# Reshaping a minibinder for a phage tail terminator protein

The binder covers a patch of strands and loops on the phage tail terminator protein from Pyramidobacter. Hydrophobic side chains mingle there with serine and threonines, and the loops add charged residues.

Target sequence: MTLVEAIRALVAGAGVQNVYIVDAPESLLSAGAVVVIPYGADTYETLPIGMQHFQIRVSAASFVASEALCWQAFRALADKTITGADRRCISSVAANQEPFFLGKEDALYIHEFNVQVTACWKE

Starting binder, 93 residues: GEVSISVDKEENTIHIEAKNATKEEIKELAKKLVEVAEEFPNAGVVKKLESSLEMIVALLKAHANALDEAKGDPEKEKAVIEQLKDFIDILSQ

The two are predicted to dock like this:
């Protein structure tokens, strides 16, 4: 299980039904969807550890529904651990940014926040 | 830096603390956590970890949290201890 798959699993395990990696079916965005998007990585200079960055993007047909779903995803990820990923040691999940409104696109309201996963290198 | 580990035998709880710890202090704390967790199985873990080495301390926090979550499950606790040993090996590179 990769880190992005583990992030999806944490959100789904909190009761979110429509959780996707990178892309969601367009037809499901208005019903409420959480999309996990990998977007960056940092390494520690002298050790085989690093930080993977993920954007958690949430959409729904109303501002209130999008905001509520985004907070549900945030609570599922804030200060969590990943024990079953493809990493030698246990990984740390941090959500250091509260959900915020990104904007309205057509009939969709979009909220997001970012998470950072600190982990050992693969292998 | 300031690091400590102790066992509250009345609560069956391991307490770890670190403030302004160096990499070597975090490594030694992790080693002692392995020793104490093996001596006191089923113990809970309480942590107070403050960081100037954010990634390294985040990993120690994750292992301490996983160990606390494994309380009451000997197979899960053993698996977490093995991953903590791997973390210690990584810090030794």

Every structure here is computed, and every verdict on binding comes from prediction rather than measurement.

The binder's second helix lies across target Y44, I49, C89, I90 and T118, while its third reaches target P48, R88, I90 and C120. Each mutant is built on and compared with the current lead, the best design so far. Residues belong to the binder unless marked as the target's.

## M55K

M55K is predicted to be very helpful and becomes the current lead. On helix 2, lysine keeps methionine's contacts with target Y44, G50, M51 and T118 and adds target I49. Its long stem can plausibly pack like methionine while its charged tip stays in water.

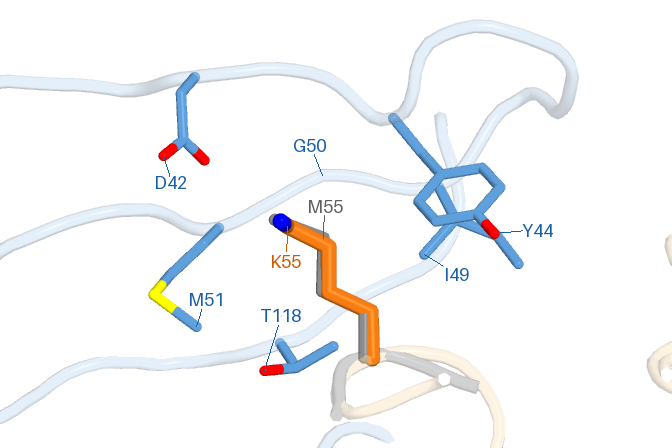
M55K beside target D42, Y44 and I49, with the old side chain gray, the new one orange and target residues blue. These views use one predicted model apiece and draw its polar contacts as dashes; some don't hold up in repeat predictions, and the text doesn't count them.

## L49P + K55Q + Q83K

The prediction for L49P + K55Q + Q83K is severe harm. No reliable complex emerges, so new contacts cannot be read. L49 had no lasting target contact, but proline could disrupt its strand; the other swaps alter residues touching target Y44 and I90.

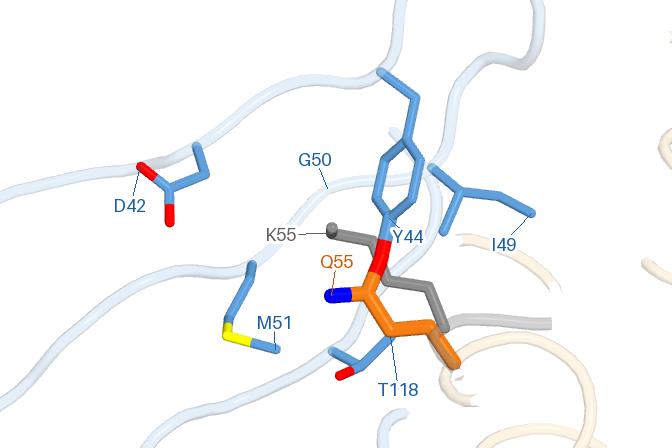
K55Q near target Y44, M51 and T118.

## K23I + K55F + A58Y

K23I + K55F + A58Y is also predicted to be very harmful, leaving the binder's placement uncertain. K23 only grazed target L47, whereas K55 and A58 both rested on target T118. Two aromatic rings there may be too bulky.

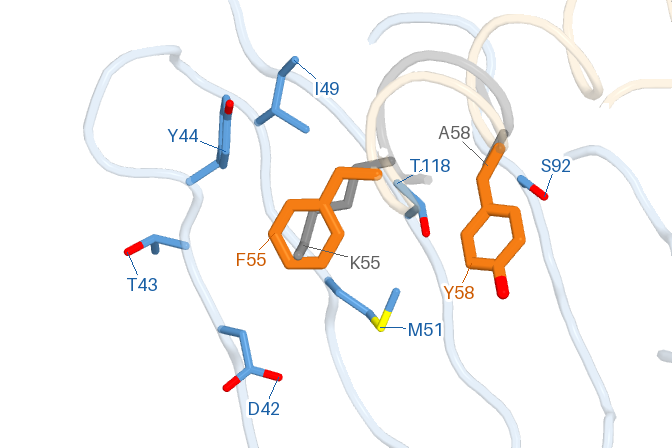
K55F + A58Y near target Y44, S92 and T118.

## A62G + E69T + I90V

Heavy harm is predicted for A62G + E69T + I90V. Glycine loosens alanine's contact with target S92 and may destabilize helix 2. Position 69 stays off the target, and valine retains isoleucine's partners, target P48, I49, R88 and C120. No single swap can be blamed from this mutant.

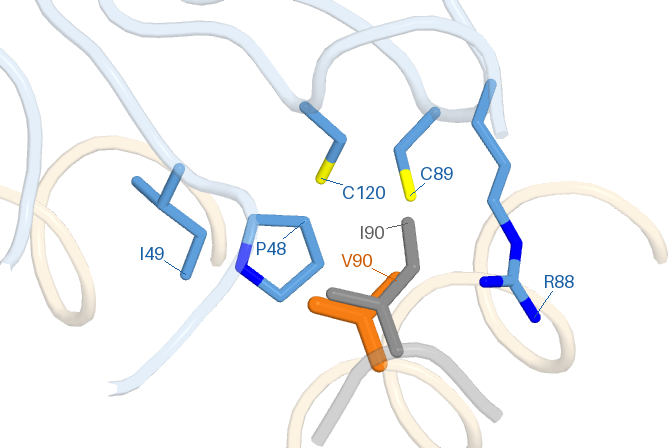
I90V among target P48, I49, R88 and C120.

## A58D + H63Y

A58D + H63Y is predicted to do great harm, and no dependable bound model results. A58 lay against target T118, where aspartate might bury a charge. H63 hydrogen-bonded to the backbone of target I90, a geometry the longer tyrosine may not match.

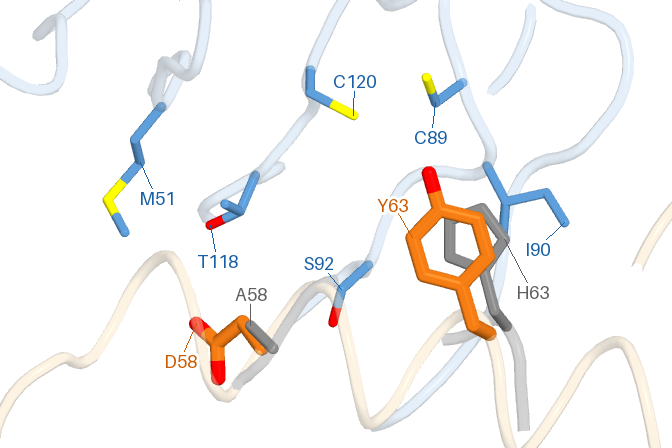
A58D + H63Y near target C89, I90 and T118.

## Q83M + I90M

Together, Q83M + I90M are predicted to be strongly harmful. On helix 3, M83 gains target C89 but gives up glutamine's hydrogen bond to the backbone of target T83, while M90 loses target C120. Either loss could matter.

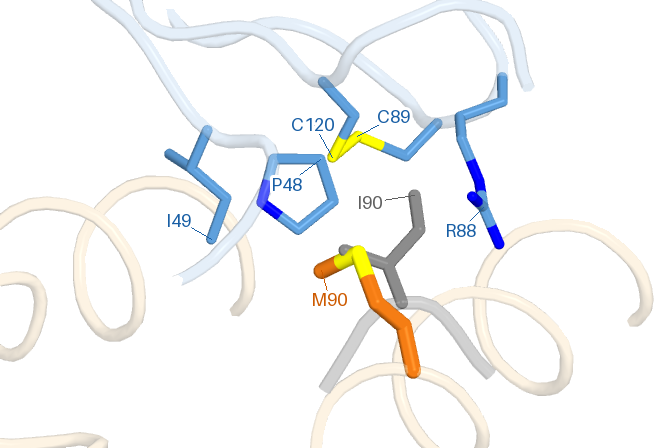
I90M beside target P48, R88 and C120.

## K31E + E77H

K31E + E77H is predicted to help, and both swaps join the current lead. These positions, on helices 1 and 3, make no persistent target contact before or after. Elsewhere, L59 gains target C89 and K61 loses a salt bridge to target D79. The contacts do not clearly explain the gain.

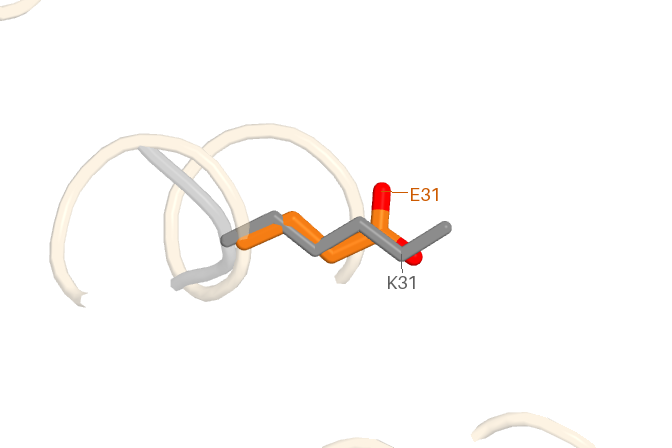
K31E, with no target residue close enough to draw.

## K55M

The reversal K55M is predicted to be harmless but no improvement, so lysine stays. Methionine keeps the same packing partners without the salt bridge that lysine makes to target D42 in this lead. Given the large earlier gain, lysine's advantage may depend on the surrounding sequence.

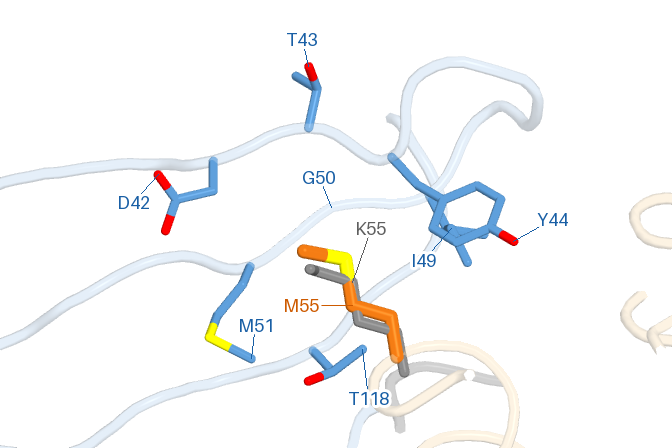
K55M near target D42, Y44 and T118.

## N65S

N65S is predicted to be neutral and is not kept. Both side chains merely brush target T81, suggesting that this helix 2 position contributes little.

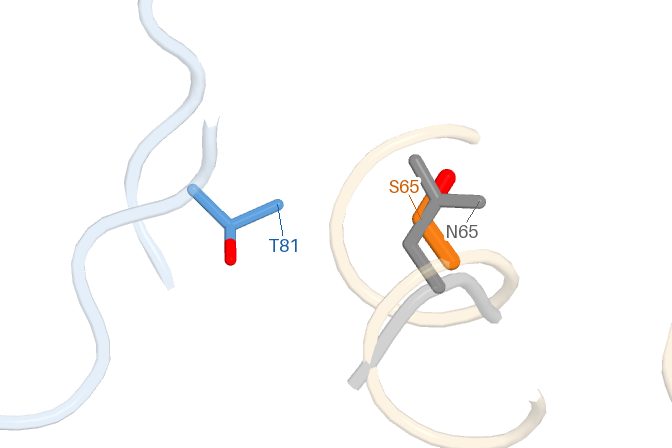
N65S beside target T81.

## E69T

On its own, E69T is predicted to be very harmful. It loses just a glancing contact with target T81, but H63 also loses its backbone hydrogen bond to target I90. Threonine, a poorer helix former, may disturb helix 2. This swap could also account for the harm from A62G + E69T + I90V.

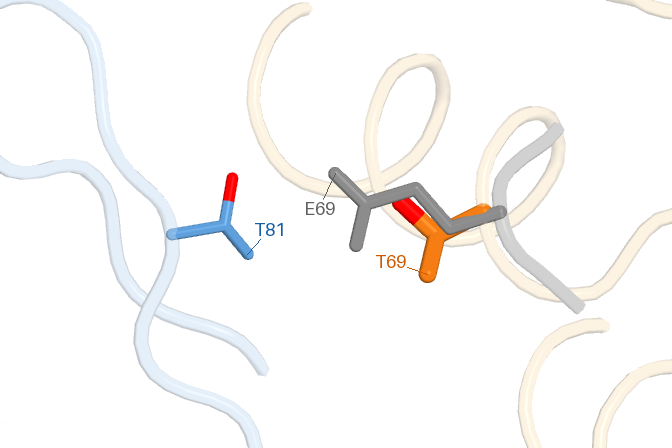
E69T near target T81.

## L59H

Predictions mark L59H as highly harmful, with no trustworthy placement on the target. Leucine nestled among target I49, C89 and T118, in the middle of the interface. A polar ring probably suits this largely nonpolar spot poorly.

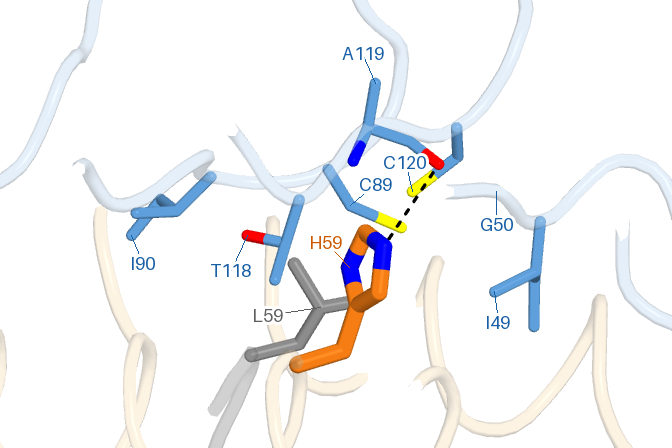
L59H among target I49, C89 and T118.

## K55E + N65T + D86N

K55E + N65T + D86N is predicted to be harmful. Salt bridges from K55 to target D42 and from D86 to target R88 disappear, and E55 retains only target Y44 and T118. T65 settles against target T81 and N86 hydrogen-bonds to the backbone of target R88, apparently without making up the difference.

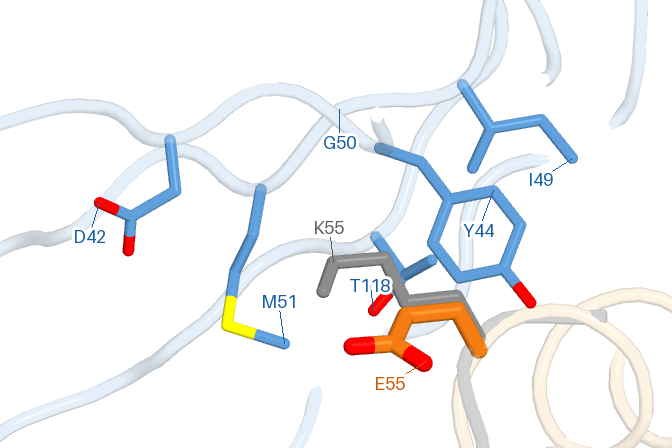
K55E near target D42, Y44 and T118.

## I56Y

Harm is also predicted for I56Y. Tyrosine keeps target Y44 and L47 and adds target I49, but neighboring K55 loses its salt bridge to target D42. The larger ring may gain contact at its neighbor's expense.

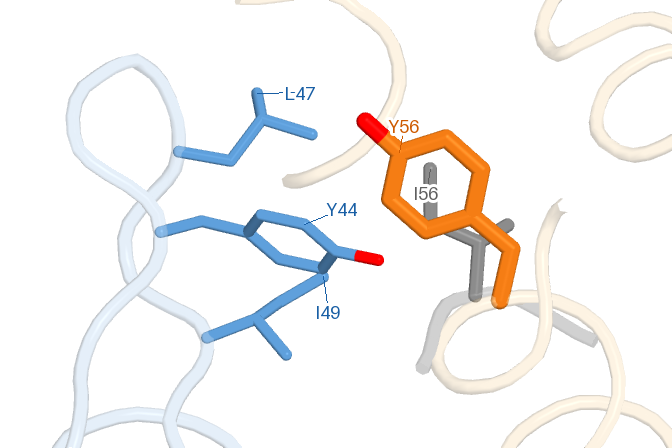
I56Y against target Y44, L47 and I49.

## A66F

A66F comes out as very harmful in the prediction. Alanine skimmed target T83 and I90; phenylalanine presses on both and on target T81. Meanwhile I56, L59 and V80 lose contacts, as though the ring props the helices away from the surface.

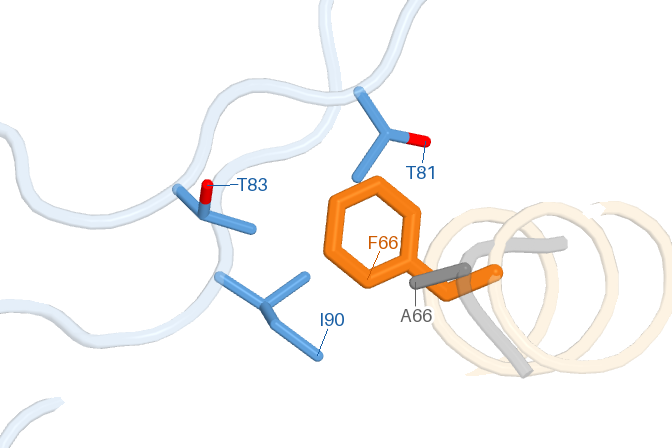
A66F against target T81, T83 and I90.

## D89V + I90L

The pair D89V + I90L is predicted to do harm. Valine removes a salt bridge to target R88, and leucine trades contact with that arginine for target L47. A looser hold on the arginine's loop is a plausible cause.

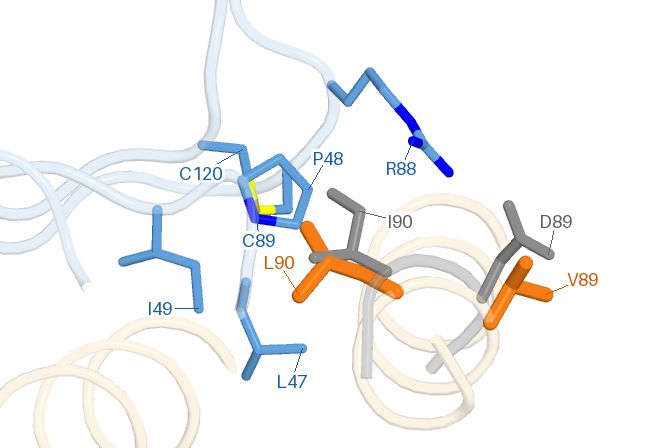
D89V + I90L near target L47, P48 and R88.

## I56T

I56T is predicted to be harmful. Threonine hydrogen-bonds to target E45 but abandons target Y44 and L47, and K55 again loses its salt bridge. With tyrosine also disfavored, position 56 seems to prefer a medium-sized nonpolar side chain.

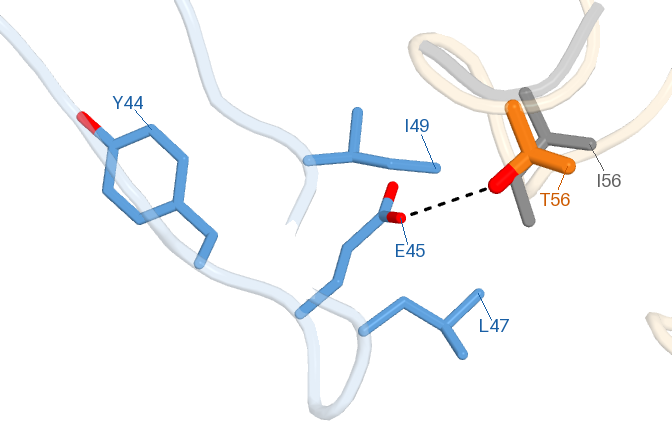
I56T near target Y44, E45 and L47.

## Q83K

Q83K is predicted to be helpful and enters the current lead. Lysine keeps target I90, adds target C89, and moves the backbone hydrogen bond from target T83 to target R87. Unlike the methionine tried earlier, it can both pack and donate a hydrogen bond, which may explain the benefit. Its earlier appearance alongside L49P + K55Q shows how a combination can hide a useful swap.

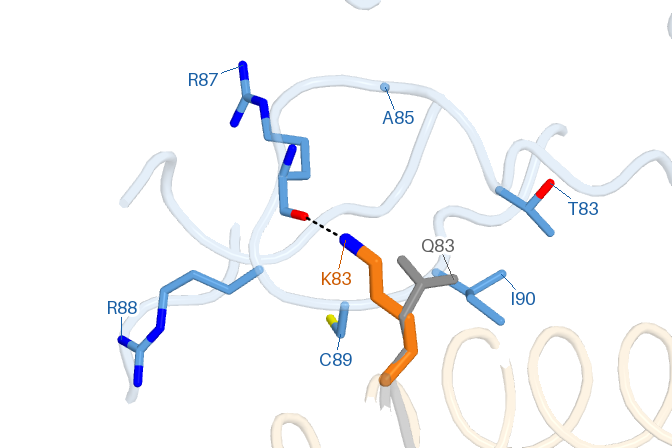
Q83K among target T83, R87, C89 and I90.

## K23G + I90P + Q93E

Severe harm is predicted for K23G + I90P + Q93E. P90 keeps only target P48, E93 loses that same partner, and G23 no longer brushes target L47. Proline probably distorts the end of helix 3, although its effect is not isolated.

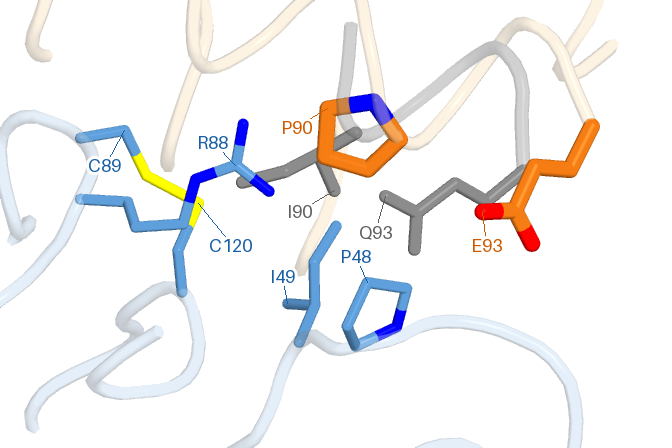
I90P + Q93E near target P48, I49 and R88.

## L59I + V80Y + F87Y

L59I + V80Y + F87Y is predicted to be helpful, making it the current lead. I59 keeps leucine's partners and adds target A119. Y80 stays on target I90 and hydrogen-bonds to target T83, while Y87 extends from target C89 to target C120. I56 loses target Y44, but the broader coverage seems to outweigh that. The credit belongs to the group.

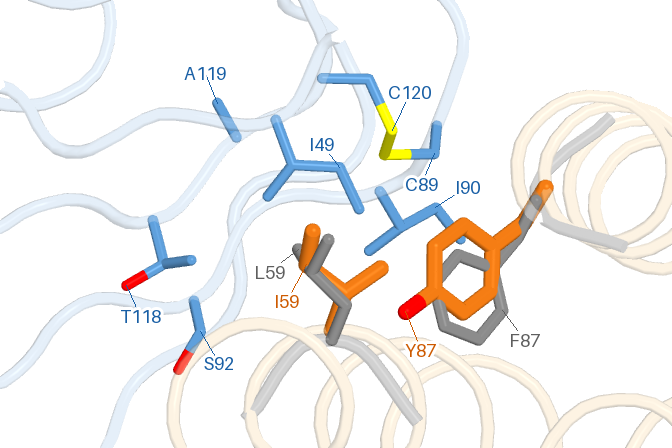
L59I + F87Y among target I49, C89, A119 and C120.

## The resulting design

The best design overall carries K31E + M55K + L59I + E77H + V80Y + Q83K + F87Y. It is predicted to bind far better than the start, with a confidently modelled interface in which K55 now pairs with target E45.

Final binder: GEVSISVDKEENTIHIEAKNATKEEIKELAEKLVEVAEEFPNAGVVKKLESSLEKIVAILKAHANALDEAKGDPEKHKAYIEKLKDYIDILSQ

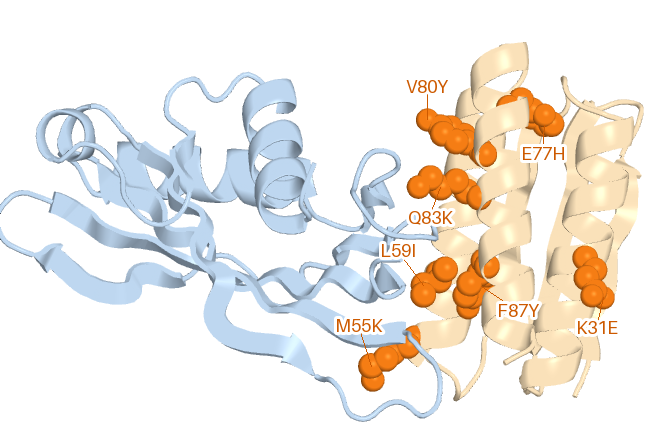
The final complex, with the target pale blue, the binder pale orange and side chains that differ from the start as orange spheres.

## What this target wants from a binder

The predictions favor a snug nonpolar center: isoleucine at 56 against target L47, leucine or isoleucine at 59 against target I49, C89 and T118, and isoleucine at 90 against target P48 and C120.

Around it, they favor side chains that both pack and hydrogen-bond. H63 and K83 reach the target backbone, and Y80, introduced together with I59 and Y87, reaches target T83. Position 55 suits a long, flexible side chain, with lysine able to pair with nearby target acids, although methionine matches it in one background.

The predictions also favor keeping alanine at 66 and glutamate at 69. Evidence from combined swaps suggests, less firmly, keeping alanines at 58 and 62 and the acidic residues near target R88. They argue against a polar ring in the center, aromatic bulk at 56 or 66, and swaps likely to weaken the binder's helices or strands.